# Editing a minibinder against SPCG_0205

The target is UPF0297 protein SPCG_0205 from Streptococcus pneumoniae.

Target sequence: MGFTEETVRFKLDDSNKKEISETLTDVYASLNDKGYNPINQIVGYVLSGDPAYVPRYNNARNQIRKYERDEIVEELVRYYLKGQGVDL

Starting binder: SYFAIFAEILRFMKQYAKRNLAAKDDVAAAPPQPIIEDPNNFDDPEEAREVAAELEARKKAKKLSKKRARRIKRFARKVLRIIEKLLQ

A model of the two together, with the target as the first chain:
Amino acid sequence: MGFTEETVRFKLDDSNKKEISETLTDVYASLNDKGYNPINQIVGYVLSGDPAYVPRYNNARNQIRKYERDEIVEELVRYYLKGQGVDL
Amino acid sequence: SYFAIFAEILRFMKQYAKRNLAAKDDVAAAPPQPIIEDPNNFDDPEEAREVAAELEARKKAKKLSKKRARRIKRFARKVLRIIEKLLQ
């Protein structure tokens, strides 16, 4: 039986961008699980550069630190534009 | 839905970036405080030491709040520039 089309499509189209978006989603979930406001903590991290805005729980701090903060901002904008129907 | 989450993060990030640019040079308008973790909640001794060291470093950082505010304001300008560039 062949490779799934999801696997092939995933490898070809989105590997780097899904890493940032999946990281942000995982960090959001970890913050929510710990009872924090995920929006405030992610925004605080990005603006301040202070990793203490993100807990060590589920390795969330190390995961979000893998990316430069300007890369996170760019991905947020690109993802928003894609949801609005804009091709970049 | 990832779109709703990312749109909200972006909206708040833009809002806080604008607040930081409007503030005095020695005042930052960052979101609510960073997370304060308890070293006693970590079973790994190395991680517990890292958490304890972070607490001590945070006490010293209060003395340099003016420098921190300037760094935040500088990055807030970059955030708004990225948003404007990509949304055009």
């Amino acid at each position: 039986m062949g490779f799934t089309e999801e696997t092939v499509r995933f490898k070809l189209d989105d590997s780097n961008k899904k890493e940032i978006s999946e990281t942000l989603t995982d960090v959001y979930a970890s913050l929510n699980d710990k009872g924090y406001n995920p929006i405030n903590q992610i925004v605080g991290y990005v603006l301040s550069g202070d990793p203490a805005y993100v807990p060590r729980y589920n390795n969330a701090r190390n995961q979000i630190r893998k990316y430069e903060r300007d890369e996170i901002v760019e991905e947020l904008v690109r993802y928003y534009l894609k949801g609005q129907g804009v091709d970049l | 839905s990832y779109f709703a989450i990312f749109a909200e993060i972006l909206r708040f990030m833009k809002q806080y970036a604008k607040r930081n640019l409007a503030a005095k040079d020695d005042v930052a308008a960052a979101p609510p405080q960073p997370i304060i973790e308890d070293p006693n909640n970590f079973d790994d001794p190395e991680e517990a030491r890292e958490v304890a060291a972070e607490l001590e470093a945070r006490k010293k950082a209060k003395k340099l709040s003016k420098k921190r505010a300037r760094r935040i304001k500088r990055f807030a300008r970059k955030v708004l520039r990225i948003i404007e560039k990509l949304l055009q």

All structures and binding outcomes here are computed predictions, not experimental measurements.

## 1. F3M/I9M/E37Y

What is the predicted effect of F3M/I9M/E37Y on binding? None. Binder Met9 adds contact with target Tyr28, but Met3 loses target Tyr80, and Tyr37 gives up the salt bridges to target Arg56 and Arg61. These changes may offset one another. The start remains the running best.

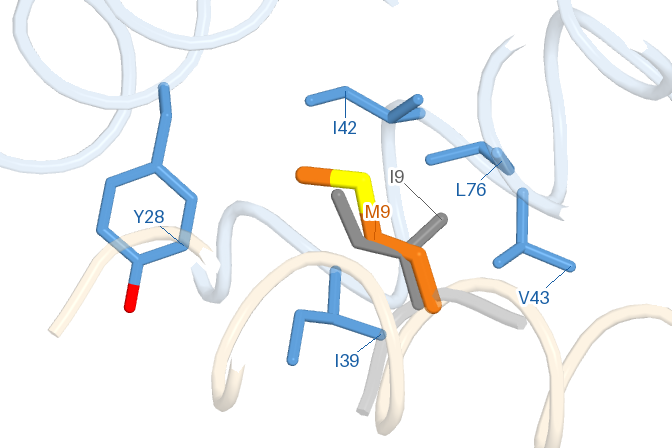
I9M near target Tyr28, Ile39 and Leu76, with the old side chain gray, the new one orange and target residues blue. These views use one predicted model apiece and draw its polar contacts as dashes; the description keeps to bonds found in a majority of the models.

## 2. I35L

True or false: I35L is expected to favor binding. False; it makes no real difference. Either side chain rests against target Tyr36, Tyr53, Val54 and Pro55, so this patch seems to accept both greasy shapes. The binder keeps Ile35.

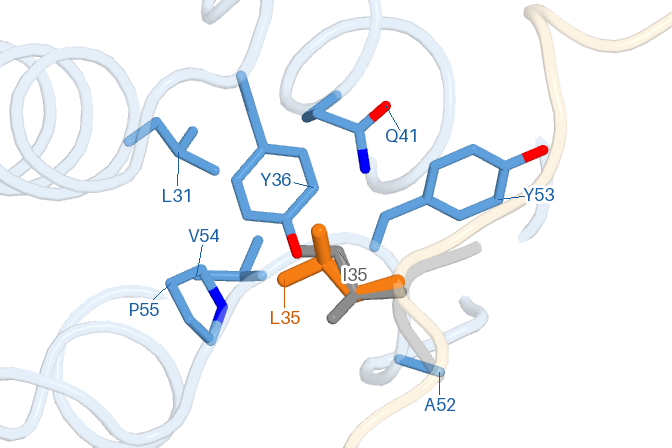
I35L beside target Tyr36, Tyr53, Val54 and Pro55.

## 3. P34Y

Should we expect P34Y to keep, gain or lose binding? Likely keep it. Binder Tyr34 leaves target Ala52 and Tyr53 and hydrogen-bonds to the target backbone at Gly35, Tyr36 and Asn37. Binder Ile35 meanwhile loses its backbone bond to target Ala52. The trade looks even and is not adopted.

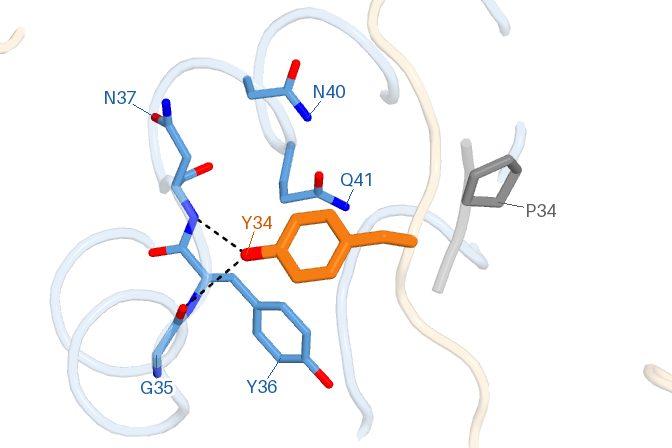
P34Y near target Gly35, Tyr36 and Asn37, with the old binder overlaid on the new pose.

## 4. F12T

Does F12T make a better predicted binder? Yes, slightly. Binder Phe12 touches target Ile39, while Thr12 reaches target Val43 too. A compact, branched side chain may sit more easily against this target helix. This design becomes the running best.

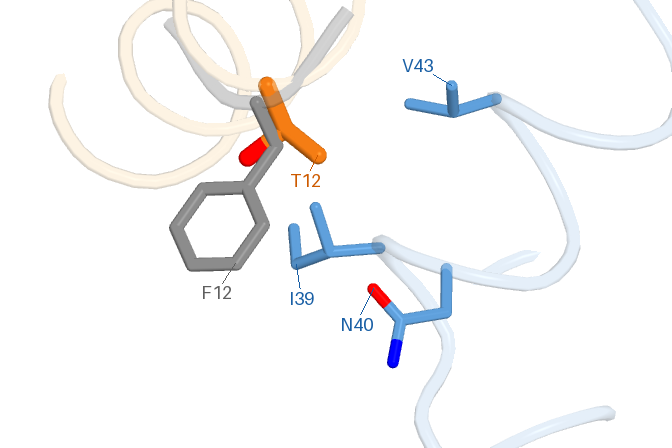
F12T against target Ile39, Asn40 and Val43.

## 5. A76S

Does modelled binding drop with A76S? No, it climbs slightly, and the edit is carried forward. Alanine and serine both only graze target Leu47, and binder Tyr16 loses target Val43, so the contacts do not explain the gain.

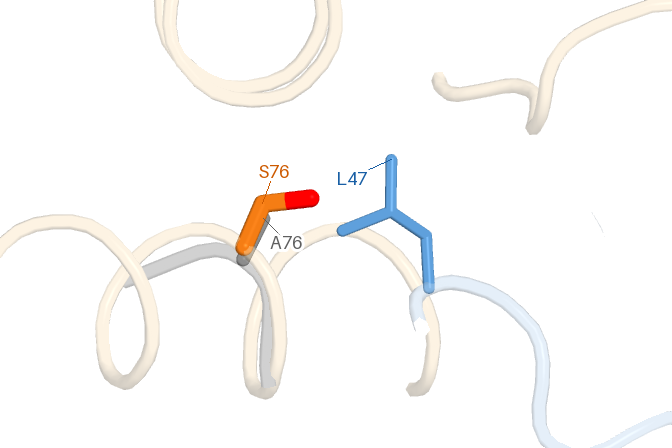
A76S near target Leu47.

## 6. F3L/S76A/L86V

What is the predicted consequence of F3L/S76A/L86V? A slight decline, so the running best stands. Binder Leu3 trades target Tyr80 for Tyr79, and binder Val86 trades target Glu74 for Tyr80 and Leu81. S76A undoes the previous edit, which may contribute, but this design cannot separate the three.

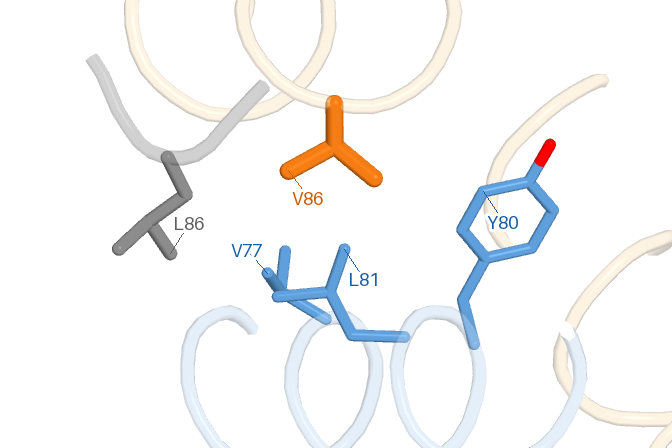
L86V near target Val77, Tyr80 and Leu81, with the old binder overlaid on the new pose.

## 7. P31L

True or false: P31L should strengthen predicted binding. True, and it joins the running best. Binder Pro31 lies against target Val43 and Gly44, whereas Leu31 only brushes target Leu47, Ser48 and Tyr53. However, binder Tyr16, Ala17 and Pro32 gain target Val43, Leu47 and Gly44, respectively. Removing a rigid proline may let these neighbors settle.

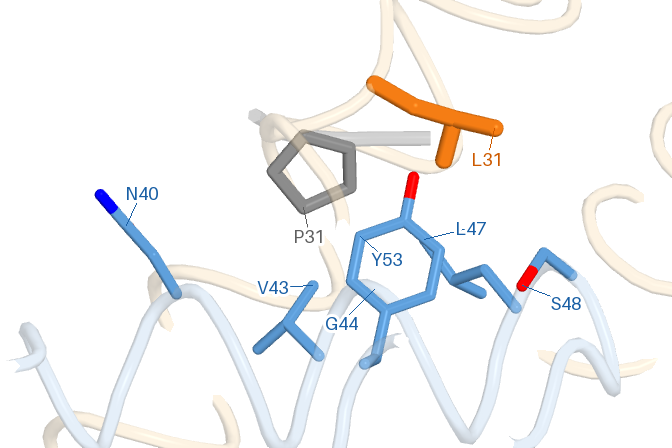
P31L among target Val43, Gly44, Leu47 and Tyr53.

## 8. F75Y

Is F75Y expected to keep, gain or lose binding? Likely keep it. The ring still lies against target Val46, Leu47 and Arg69, and tyrosine adds hydrogen bonding to target Asp70. That may merely repay the cost of shedding water. The binder retains Phe75.

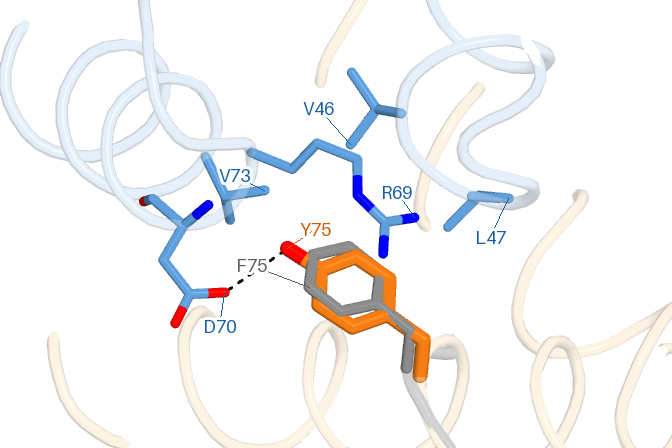
F75Y beside target Val46, Leu47, Arg69 and Asp70.

## 9. Y2M/F6L/P34I

Does Y2M/F6L/P34I improve predicted binding? Yes, slightly, and all three edits are carried forward. Binder Met2 and Leu6 both give up target Thr25 but keep target Tyr79. Binder Ile34 covers target Ala52 and Tyr53 as proline did, and binder Pro32 gains packing against that tyrosine. The nonpolar fit may be subtly better, but no single edit can take credit.

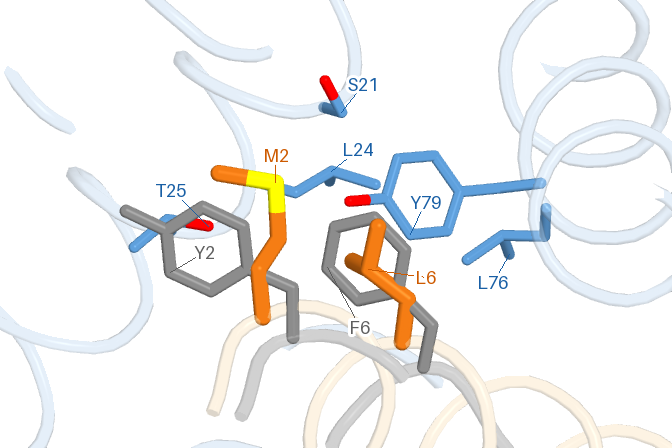
F6L and Y2M near target Leu24, Thr25 and Tyr79.

## 10. I82W

Does computed binding fall with I82W? No, it holds steady. Tryptophan keeps target Val73 and extends to target Asp70, a charged partner that probably offers a large ring little. The running best is unchanged.

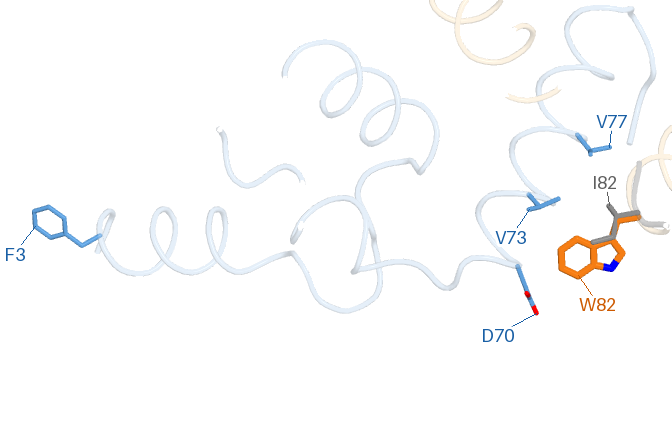
I82W near target Asp70, Val73 and Val77.

## 11. L31Y/V51M/S76I

What does L31Y/V51M/S76I bring in predicted binding? A large decline, and it is set aside. Binder Tyr31 spreads over target Asn40, Val43, Gly44 and Tyr53, binder Met51 keeps target Arg56, and binder Ile76 finds no lasting partner. The pose shifts, pulling the binder's first helix off target Ser21, Tyr28 and Gly83. Added bulk may be responsible, though which edit matters is unclear.

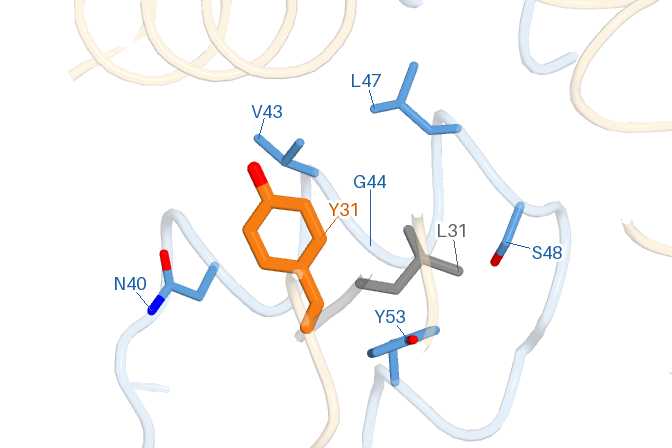
L31Y against target Asn40, Val43, Gly44 and Tyr53.

## 12. K85I

True or false: K85I would favor modelled binding. False; it stays about the same and is not kept. Neither side chain consistently meets the target, so the added nonpolar surface apparently has nothing to cover.

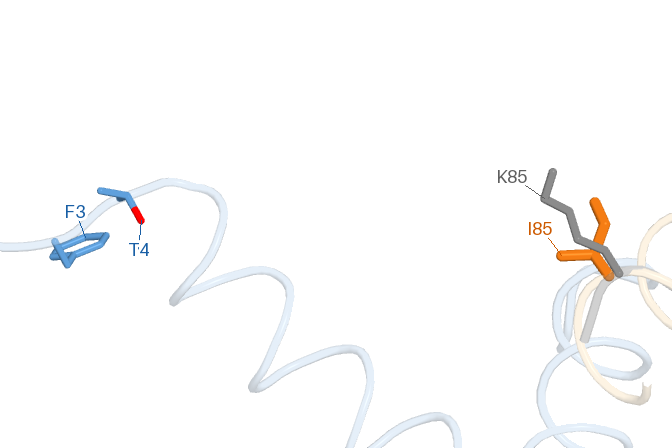
K85I with target Phe3 and Thr4.

## 13. E37D/R68N/K85T

Is E37D/R68N/K85T predicted to keep, gain or lose binding? Likely lose it, so the running best stays. The shorter binder Asp37 still pairs with target Arg61 but no longer with Arg56. Binder Asn68 forfeits arginine's salt bridge to target Asp50, while position 85 remains unengaged. Lost charge pairing is a plausible cause, even though binder Glu50 picks up target Arg56.

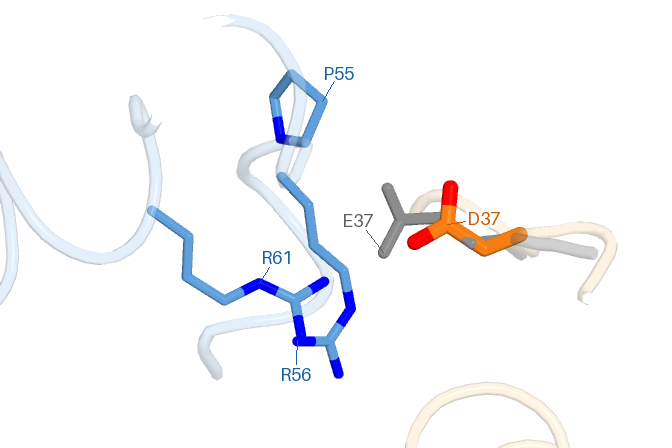
E37D beside target Pro55, Arg56 and Arg61.

## 14. L6F

Does L6F make a better predicted binder? No, it is about equal, and the binder keeps Leu6. Both side chains meet target Ser21, Leu24, Leu76 and Tyr79. This reversal suggests that design 9's small gain owes more to Y2M, P34I or the combination than to F6L alone.

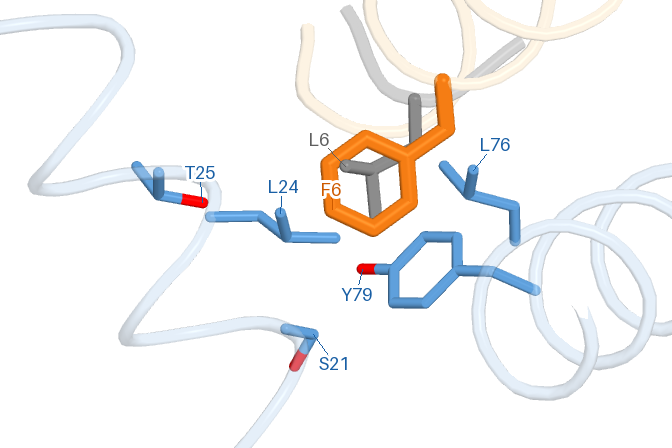
L6F among target Ser21, Leu24, Leu76 and Tyr79.

## 15. L86V

Does predicted binding drop with L86V? No, it holds level, and the edit is not adopted. Valine keeps target Val77 and adds Tyr80 and Leu81, perhaps offset by losses along the binder's first helix. This hints that design 6's slip comes from its other edits, though the background differs.

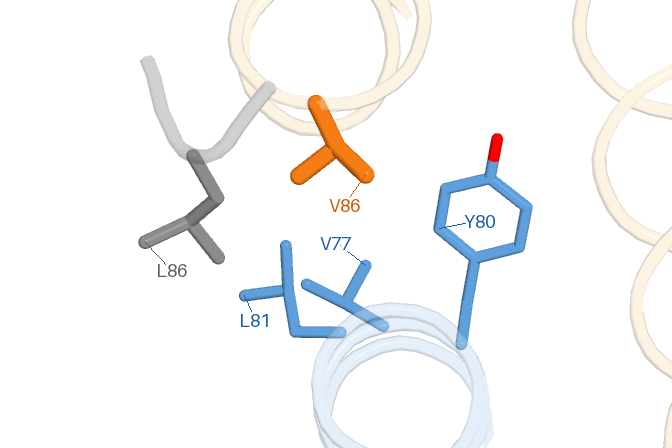
L86V beside target Val77, Tyr80 and Leu81, with the old binder overlaid on the new pose.

## 16. M2N/I9Y/I82W

Which word sums up the expected binding effect of M2N/I9Y/I82W? Decline, so it is dropped. Binder Asn2 loses target Tyr79, and binder Tyr9 brings a bulky, hydroxyl-tipped ring among target Ile39, Ile42 and Leu76. Since I82W alone is neutral, suspicion falls on these two more polar replacements.

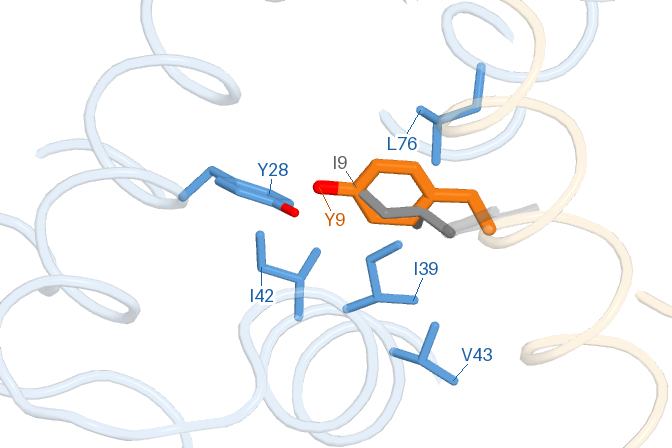
I9Y among target Ile39, Ile42 and Leu76.

## 17. L10R

True or false: L10R is predicted to help binding. False; it is far worse and is discarded. Binder Leu10 nestles against target Leu76, Val77 and Tyr80, whereas arginine holds no stable contact, and other contacts along its helix rearrange. This greasy patch probably cannot accommodate a charge.

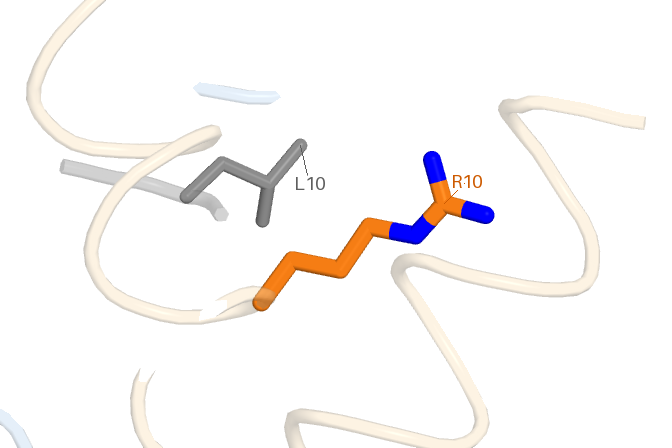
L10R, with the old binder overlaid on the new pose and no target residue close enough to draw.

## 18. S76F

Should S76F keep, gain or lose modelled binding? Likely lose a great deal, leaving the running best in place. Binder Phe76 presses on target Leu47, but binder Ala17 loses that residue and binder Ile72 loses target Ser48. The position probably has room only for small side chains, which also fits the poor design containing S76I.

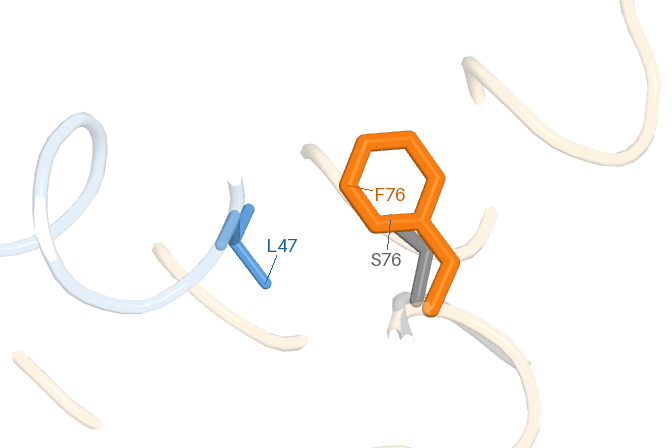
S76F next to target Leu47.

## What the predictions favor

The best design carries Y2M/F6L/F12T/P31L/P34I/A76S. Its predicted binding is far better than the start's, and its interface is modelled with confidence.

Final binder: SMFAILAEILRTMKQYAKRNLAAKDDVAAALPQIIIEDPNNFDDPEEAREVAAELEARKKAKKLSKKRARRIKRFSRKVLRIIEKLLQ

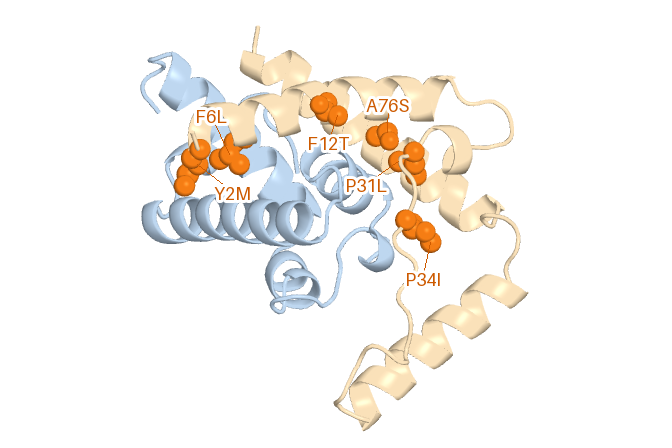
The final complex, with the target pale blue, the binder pale orange and side chains that differ from the start as orange spheres.

The predictions favor a nonpolar face on the binder's first helix, where Leu6, Ile9, Leu10 and Met13 surround target Leu76. Binder Phe75, Val79, Ile82, Leu86 and Leu87 extend the cover across target Leu47, Val73 and Val77. In the binder's loop, Ile34 and Ile35 supply nonpolar packing from target Ala52 to Pro55.

Charged target residues appear to want opposite charges with enough reach: binder Glu37 and Glu54 for target Arg56 and Arg61, binder Arg58 and Arg68 for target Asp50, and binder Lys78 for target Asp70.

On the binder, the models prefer leucine to proline at 31 and, slightly, threonine at 12 and serine at 76. They tolerate the nonpolar or aromatic swaps tried at 6, 35, 75, 82 and 86. They argue against arginine at 10 and bulk at 76 and, less certainly, against more polar residues at 2 and 9 or shorter ones at 37 and 68. Above all, they disfavor extra contact that unseats the surrounding interface.